# A minibinder against a Bradyrhizobium transporter

The starting design was a 92-residue minibinder, modelled with its sheet lying against a helix and an adjoining strand of the target, a transporter from Bradyrhizobium.

The target sequence, possibly a single domain of the protein: MPDSVYKVIELVGTSSDSWEKAAANAVEQAAKSLRDLRIAEVVKLDMQLDDKGKVEAYRAKLNVSFKFEGS

The starting binder: SFREVKRRARRLVEEARRELKRILRAGSPDMMDEIDRALRRLERRMRRVAGPRAFIVIWLLRMRDGNIKLMVVFRRPGGPQVVFAFNATPNQ

Here is the predicted structure of the unmutated complex.
């Protein structure tokens, strides 16, 4: 067992273009406030459809784990 | 040019991808430190290509099917988002 404490959060990225861009958007935004974050698990990829059945957004759900540095 | 910056960046990411595959395959007790060092080196090399004010993010994404992807996102000031997502799974 590790001697460290880890914090786990969920992020959902969206994109009108692709799942890769959806994940990239989540990663880019998280990096602005969560330093030294290097590894995430992609737990779900899905799509939001409009009322005509066309893709409105691709969505990527990430579980992000990072070491809790303490105060 | 932007096209040349992107081409040079891609080459760096592919080199890092191969290094990460070796680290993951070896599975040493130091693996997480080796990964951290490899990603920090990639960031420095990327910054030399994209410029000192570029926003650069480098993550490993573990997929539900067990595959691992190296994701690199960078953006030069005022420029478009560039995304690389390459397979870094050690047996592929």
């Amino acid at each position: 067992m590790p001697d460290s404490v880890y914090k786990v959060i969920e992020l959902v990225g969206t994109s009108s273009d692709s799942w890769e861009k959806a994940a990239a958007n989540a990663v880019e935004q998280a990096a602005k406030s969560l330093r030294d974050l290097r590894i995430a698990e992609v737990v779900k990829l899905d799509m939001q459809l409009d009322d005509k059945g066309k893709v409105e957004a691709y969505r990527a759900k990430l579980n992000v784990s990072f070491k809790f540095e303490g105060s | 040019s932007f096209r040349e910056v992107k081409r040079r960046a891609r080459r760096l990411v592919e080199e890092a991808r191969r290094e990460l595959k070796r680290i993951l395959r070896a599975g040493s007790p130091d693996m997480m430190d080796e990964i951290d060092r490899a990603l920090r080196r990639l960031e420095r090399r990327m910054r030399r290509v994209a410029g000192p004010r570029a926003f650069i993010v480098i993550w490993l994404l573990r997929m539900r099917d067990g595959n691992i992807k190296l994701m690199v996102v960078f953006r030069r000031p005022g420029g478009p988002q560039v995304v690389f997502a390459f397979n870094a799974t050690p047996n592929q």

Binder Leu60 and Arg62, in the first strand, made backbone hydrogen bonds with target Arg38, Ala40 and Val42. Nonpolar side chains of the binder's sheet covered Ala23, Ala24, Val27 and Ala31 on the target helix, while binder Arg75 and Gln81 met target Glu28. The binder's second helix rested against target Arg38 and Ile39.

All structures and effects described here were predicted, and none was measured.

## 1. Arg62Lys

From what the model said, Arg62Lys likely had no effect on binding. Either residue in this first-strand position hydrogen-bonded to target Ala40 and Val42 through the backbone, which a swap of basic side chains left intact. The edit was not kept.

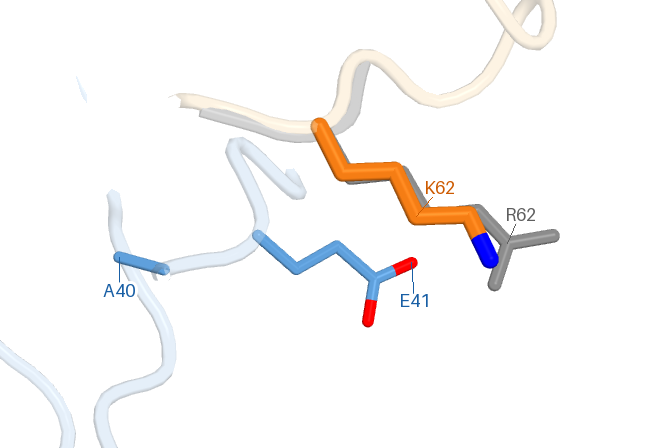
Arg62Lys near target Ala40 and Glu41, with the old side chain in gray, the new one in orange and target residues in blue. Each close-up shows one of several predicted models, with close polar atoms joined by dashes; the text goes by what most predictions agree on, which may be fewer bonds.

## 2. Ala85Val

The predicted effect of Ala85Val was that binding got neither stronger nor weaker. In the binder's third strand, valine touched target Glu20 just as alanine had, and its extra methyl groups found no new partner. The starting design remained the best design so far.

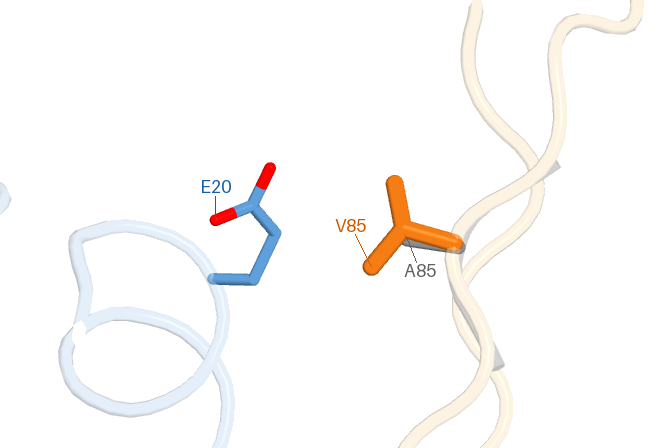
Ala85Val beside target Glu20.

## 3. Arg64Pro

The short version for Arg64Pro: better predicted binding. In the loop after the binder's first strand, arginine had leaned on target Val43 and hydrogen-bonded to its backbone. Proline gave up both interactions and settled against target Val42. A nonpolar residue may have suited this valine-lined edge better than a long, charged one. The mutant became the best design so far.

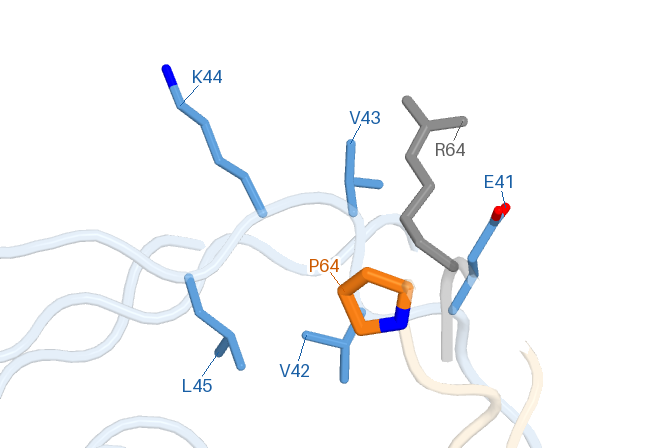
Arg64Pro with target residues Glu41 through Leu45.

## 4. Leu61Tyr

According to the model, Leu61Tyr likely diminished binding greatly. Leucine, in the binder's first strand, had rested against target Val42. The mutant could not be placed reliably on the target, so its contacts were unknown, but a large ring with a polar tip may have been hard to fit beside the paired strands. Leucine stayed.

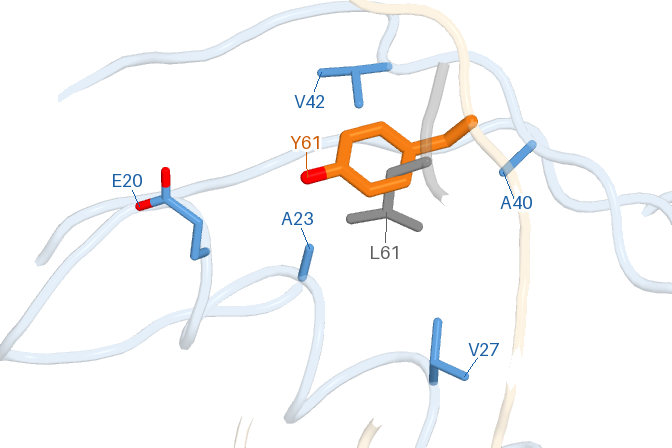
Leu61Tyr with target Glu20, Ala23, Val27, Ala40 and Val42.

## 5. Trp59Val

The predicted effect of Trp59Val was stronger binding. From the binder's first strand, tryptophan had reached target Val27, Ala30, Leu37, Arg38, Ala40 and Val64, and had hydrogen-bonded to the backbone of that leucine. Valine lost the bond, kept contact with target Val27, Arg38 and Ala40, and added Ile39.

The contacts alone did not explain the gain. Valine favors strand geometry, and its smaller size may have let the two chains meet with less strain. The edit joined Arg64Pro in the best design so far.

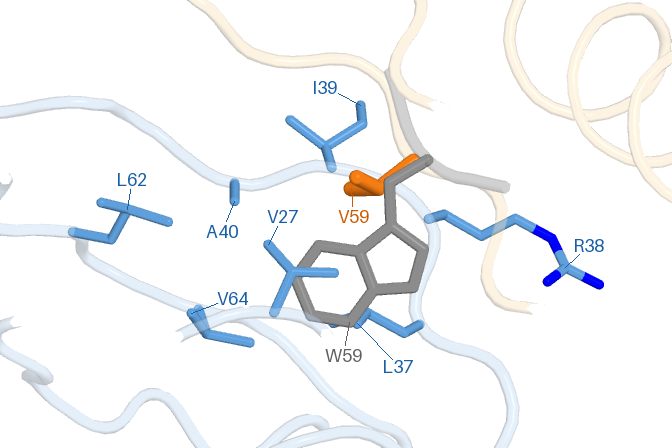
Trp59Val with target residues including Val27, Leu37, Arg38, Ile39 and Ala40.

## 6. Asp36Glu

The short version for Asp36Glu: no change in predicted binding. Aspartate in the binder's second helix had formed a salt bridge with target Arg38, which the longer glutamate only grazed. Binder Leu61 meanwhile gained contact with target Ala40. Either the bridge mattered little or the new contact offset its loss. The edit was set aside.

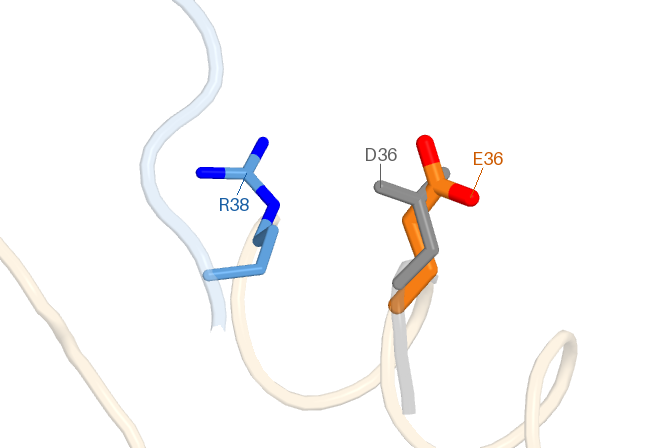
Asp36Glu beside target Arg38.

## 7. Val57Tyr

By the model's account, Val57Tyr likely diminished binding. Valine in the binder's first strand had sat against target Val27 and Ala31. Tyrosine kept these partners and extended to target Leu34 and Arg38, yet the wider reach did not help. A compact side chain probably fitted better against the target helix, and valine was retained.

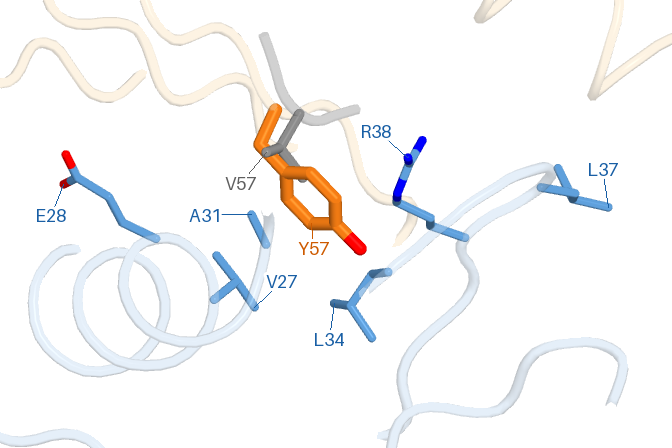
Val57Tyr with target residues including Val27, Ala31, Leu34 and Arg38.

## 8. Arg62Lys

The computed effect of Arg62Lys, now on a binder carrying Pro64 and Val59, was that binding got neither stronger nor weaker. The backbone hydrogen bonds to target Ala40 and Val42 again persisted, suggesting that the main chain did the work here. Arginine stayed.

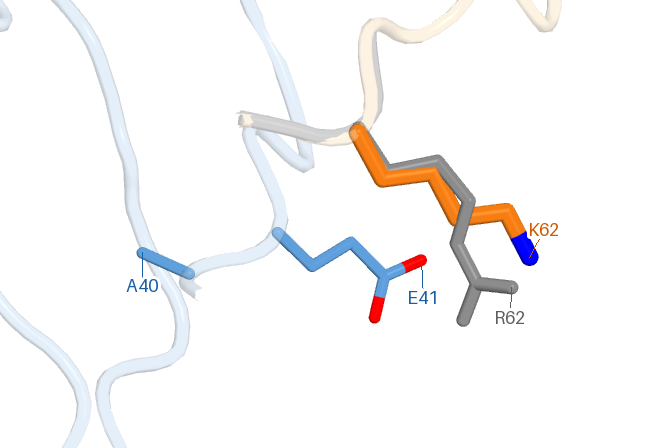
Arg62Lys beside target Ala40 and Glu41.

## 9. Val83Leu

In short, Val83Leu was predicted to leave binding unchanged. Valine in the binder's third strand had touched target Ala24, and leucine also reached target Glu20 and Lys21. Binder Ala85 lost its contact with target Glu20, while binder Leu61 gained one with target Ala40. The packing seemed to have been redistributed without net benefit, and the edit was dropped.

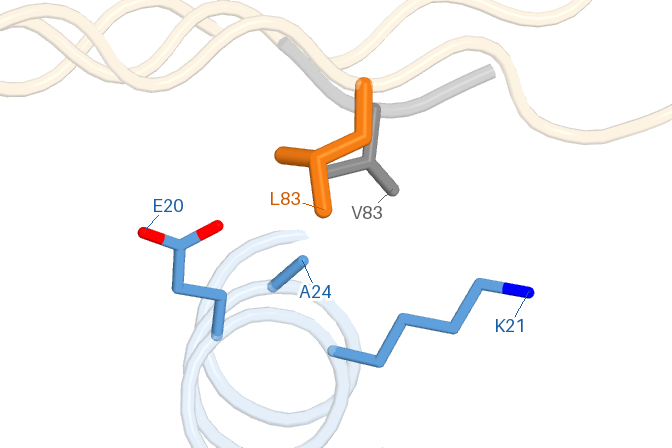
Val83Leu with target Glu20, Lys21 and Ala24.

## 10. Phe2Leu

From what the model said, Phe2Leu likely had no effect on binding. The position lay in the binder's first helix, where neither side chain made lasting contact with the target. The mutant was not carried forward.

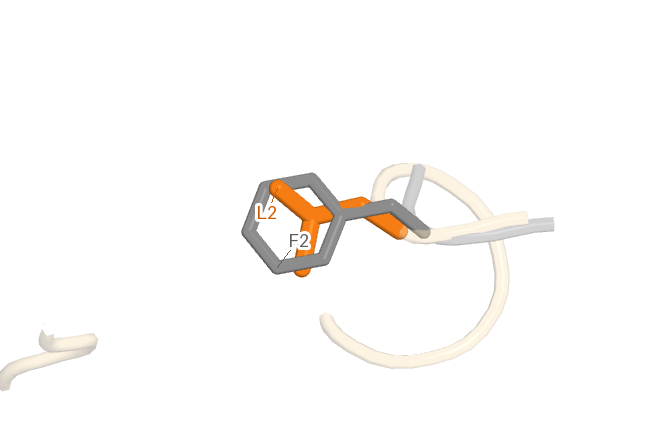
Phe2Leu, with no target residue near enough to be drawn.

## 11. Met63Leu

The expected result of Met63Leu was neither stronger nor weaker binding. At the end of the binder's first strand, both residues lay against target Val42, which apparently accepted either nonpolar side chain of this size. Methionine was retained.

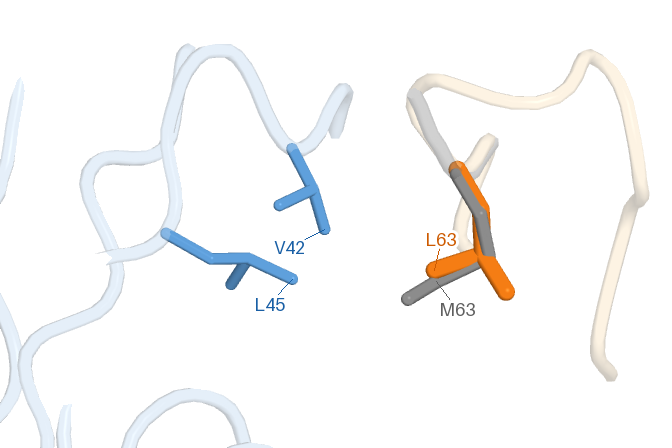
Met63Leu with target Val42 and Leu45.

## 12. Phe55Asp

The short version for Phe55Asp: no expected change in binding. In the best design so far, this first-strand phenylalanine covered target Glu28, Ala31 and Lys32. Aspartate held no persistent contact, although binder Met71 gained one with target Glu20. The ring thus seemed to contribute less than its footprint suggested. The edit was not kept.

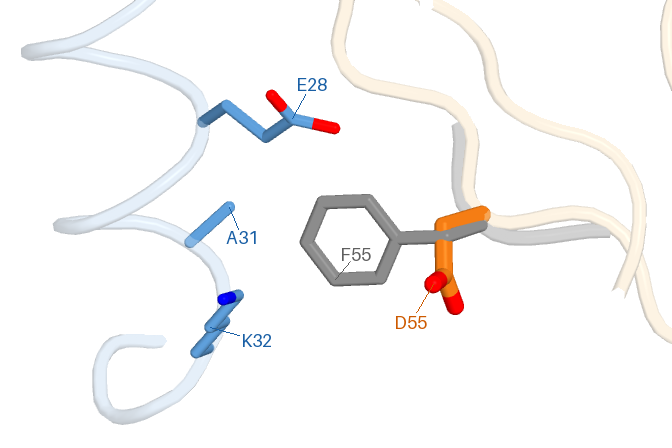
Phe55Asp with target Glu28, Ala31 and Lys32.

## 13. Pro64Ile

According to the model, Pro64Ile likely had no effect on binding. Isoleucine preserved the binder loop's contact with target Val42 and spread to Val43, Lys44 and Leu45. Binder Leu61 and Arg62 also gained contacts with target Ala40 and Glu41, respectively. Since isoleucine matched proline, the earlier gain probably came from replacing arginine with a nonpolar residue, more than from proline's rigid ring. Proline stayed.

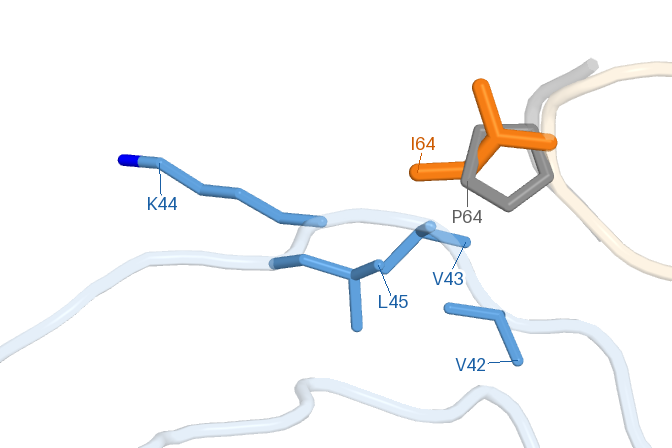
Pro64Ile with target Val42, Val43, Lys44 and Leu45.

## 14. Gln81Glu

The modelled effect of Gln81Glu was that binding got weaker. From a binder loop, glutamine had hydrogen-bonded to target Asn25 and Glu28. Glutamate formed a salt bridge with target Lys21 instead, but brought its negative charge close to target Glu28. Binder Arg75 lost its salt bridge to that residue, and binder Phe55 lost contact with target Ala31.

Replacing a hydrogen-bond donor with a repelling charge appeared to unsettle the whole polar cluster. The edit was rejected.

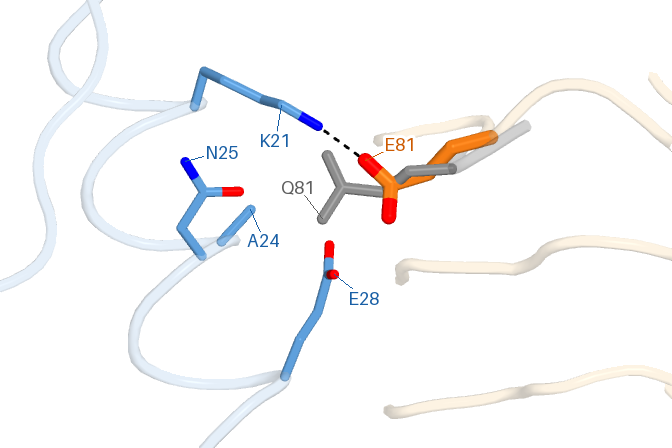
Gln81Glu with target Lys21, Ala24, Asn25 and Glu28.

## 15. Leu61Gln

The short version for Leu61Gln: worse predicted binding. Where the first-strand leucine had nestled against target Val42, glutamine only brushed target Ala23, Ala40 and Val42. A new contact between binder Val57 and target Leu37 did not compensate. Glutamine and tyrosine both brought polar groups into nonpolar surroundings, a plausible cost in each case. Leucine was kept.

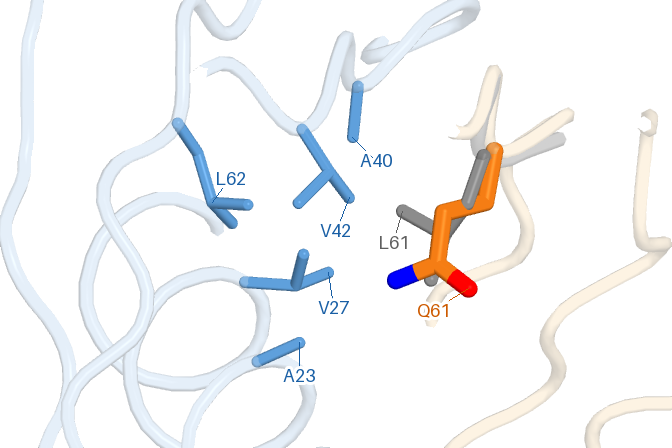
Leu61Gln with target Ala23, Val27, Ala40, Val42 and Leu62.

## 16. Met71Trp

By the model's account, Met71Trp likely diminished binding severely. Methionine in the binder's second strand had lain across target Ala23 and Ala24. No trustworthy arrangement of the complex emerged with tryptophan, perhaps because its rigid rings needed more room than the gap between binder sheet and target helix allowed. The mutant was discarded.

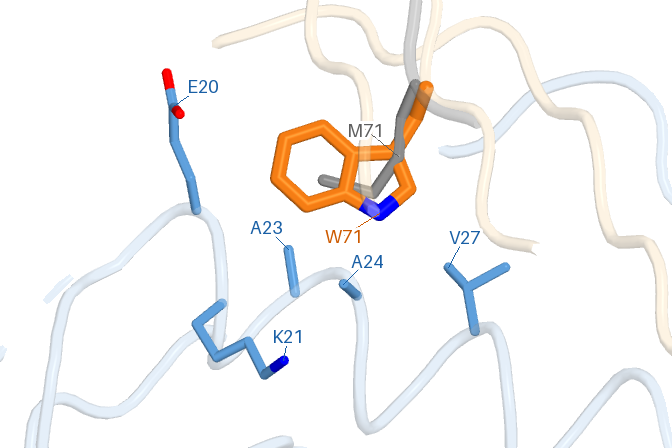
Met71Trp with target Glu20, Lys21, Ala23, Ala24 and Val27.

## 17. Met71Ile

The predicted effect of Met71Ile was weaker binding. Isoleucine touched target Ala24 but no longer Ala23. Binder Val59 also lost contact with target Arg38, while binder Leu61 gained contact with target Ala40. Together with the tryptophan mutant, this suggested that being nonpolar was not enough, and that the site favored a slender, flexible chain. Methionine stayed.

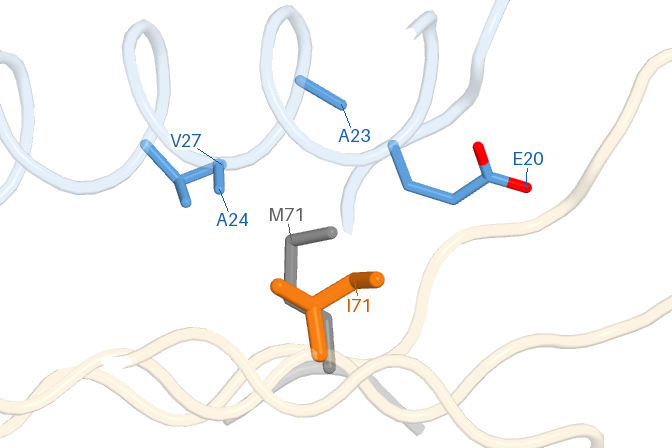
Met71Ile with target Glu20, Ala23, Ala24 and Val27.

## 18. Leu60Val

In short, Leu60Val made no difference to predicted binding. This first-strand position paired with target Arg38 and Ala40 through backbone hydrogen bonds, which valine made just as leucine had. The edit was not adopted.

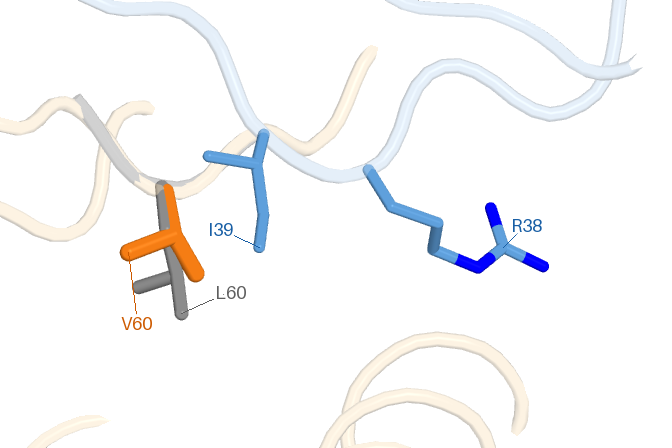
Leu60Val with target Arg38 and Ile39.

## 19. Leu39Phe

From what the model said, Leu39Phe likely enhanced binding. Both side chains reached from the binder's second helix to target Arg38. In the mutant, binder Asp36 also pressed against that arginine while keeping its salt bridge. An aromatic face can offer arginine broad packing and a cation–π attraction, which may account for the gain. The edit was carried forward.

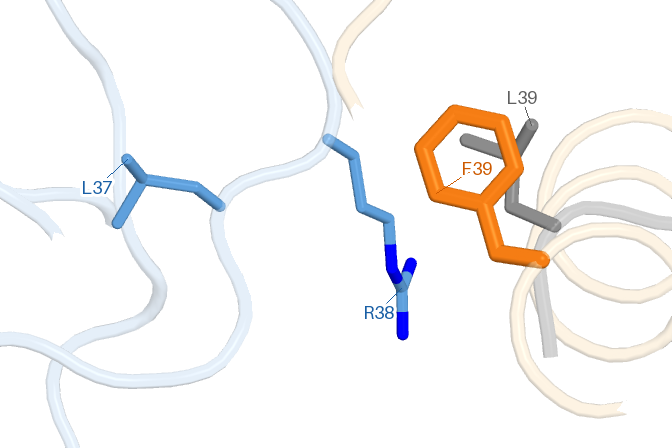
Leu39Phe with target Leu37 and Arg38.

## The resulting design

The best design overall combined Arg64Pro, Trp59Val and Leu39Phe. It was predicted to bind far better than the starting design, and its interface was modelled with confidence.

Its sequence: SFREVKRRARRLVEEARRELKRILRAGSPDMMDEIDRAFRRLERRMRRVAGPRAFIVIVLLRMPDGNIKLMVVFRRPGGPQVVFAFNATPNQ

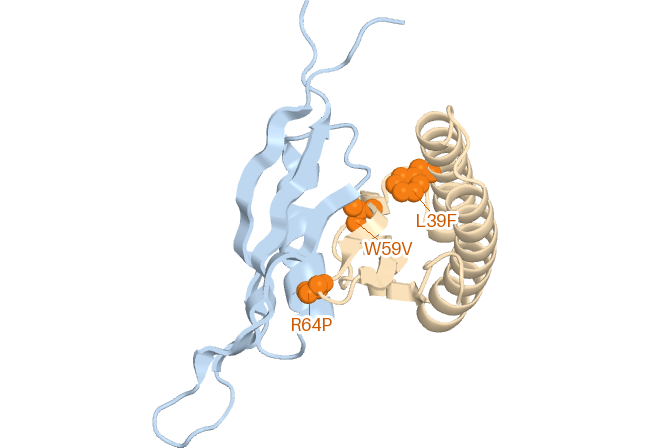
The whole final complex, with the target in pale blue, the binder in pale orange and the side chains that differ from the start as orange spheres.

## What the target wants from a binder

The predictions favored a binder strand paired with target Arg38, Ala40 and Val42 through the backbone at binder positions 60 and 62, where conservative side-chain swaps were tolerated. Around that pairing they favored well-fitted nonpolar residues on the binder: compact valines at 57 and 59, leucine at 61, flexible methionine at 71, and proline or isoleucine at 64.

At the margins, the preferred binder set aromatic Phe39 against target Arg38 and offered neutral Gln81 and positive Arg75 to target Glu28. The substitutions tried at binder positions 2, 36, 55, 63, 83 and 85 mattered little.

The predictions argued against bulky aromatics at binder positions 57, 59, 61 and 71, a polar residue at 61, branched isoleucine at 71, and a negative charge at 81 beside target Glu28. On this surface, they rewarded a side chain's fit more than its reach.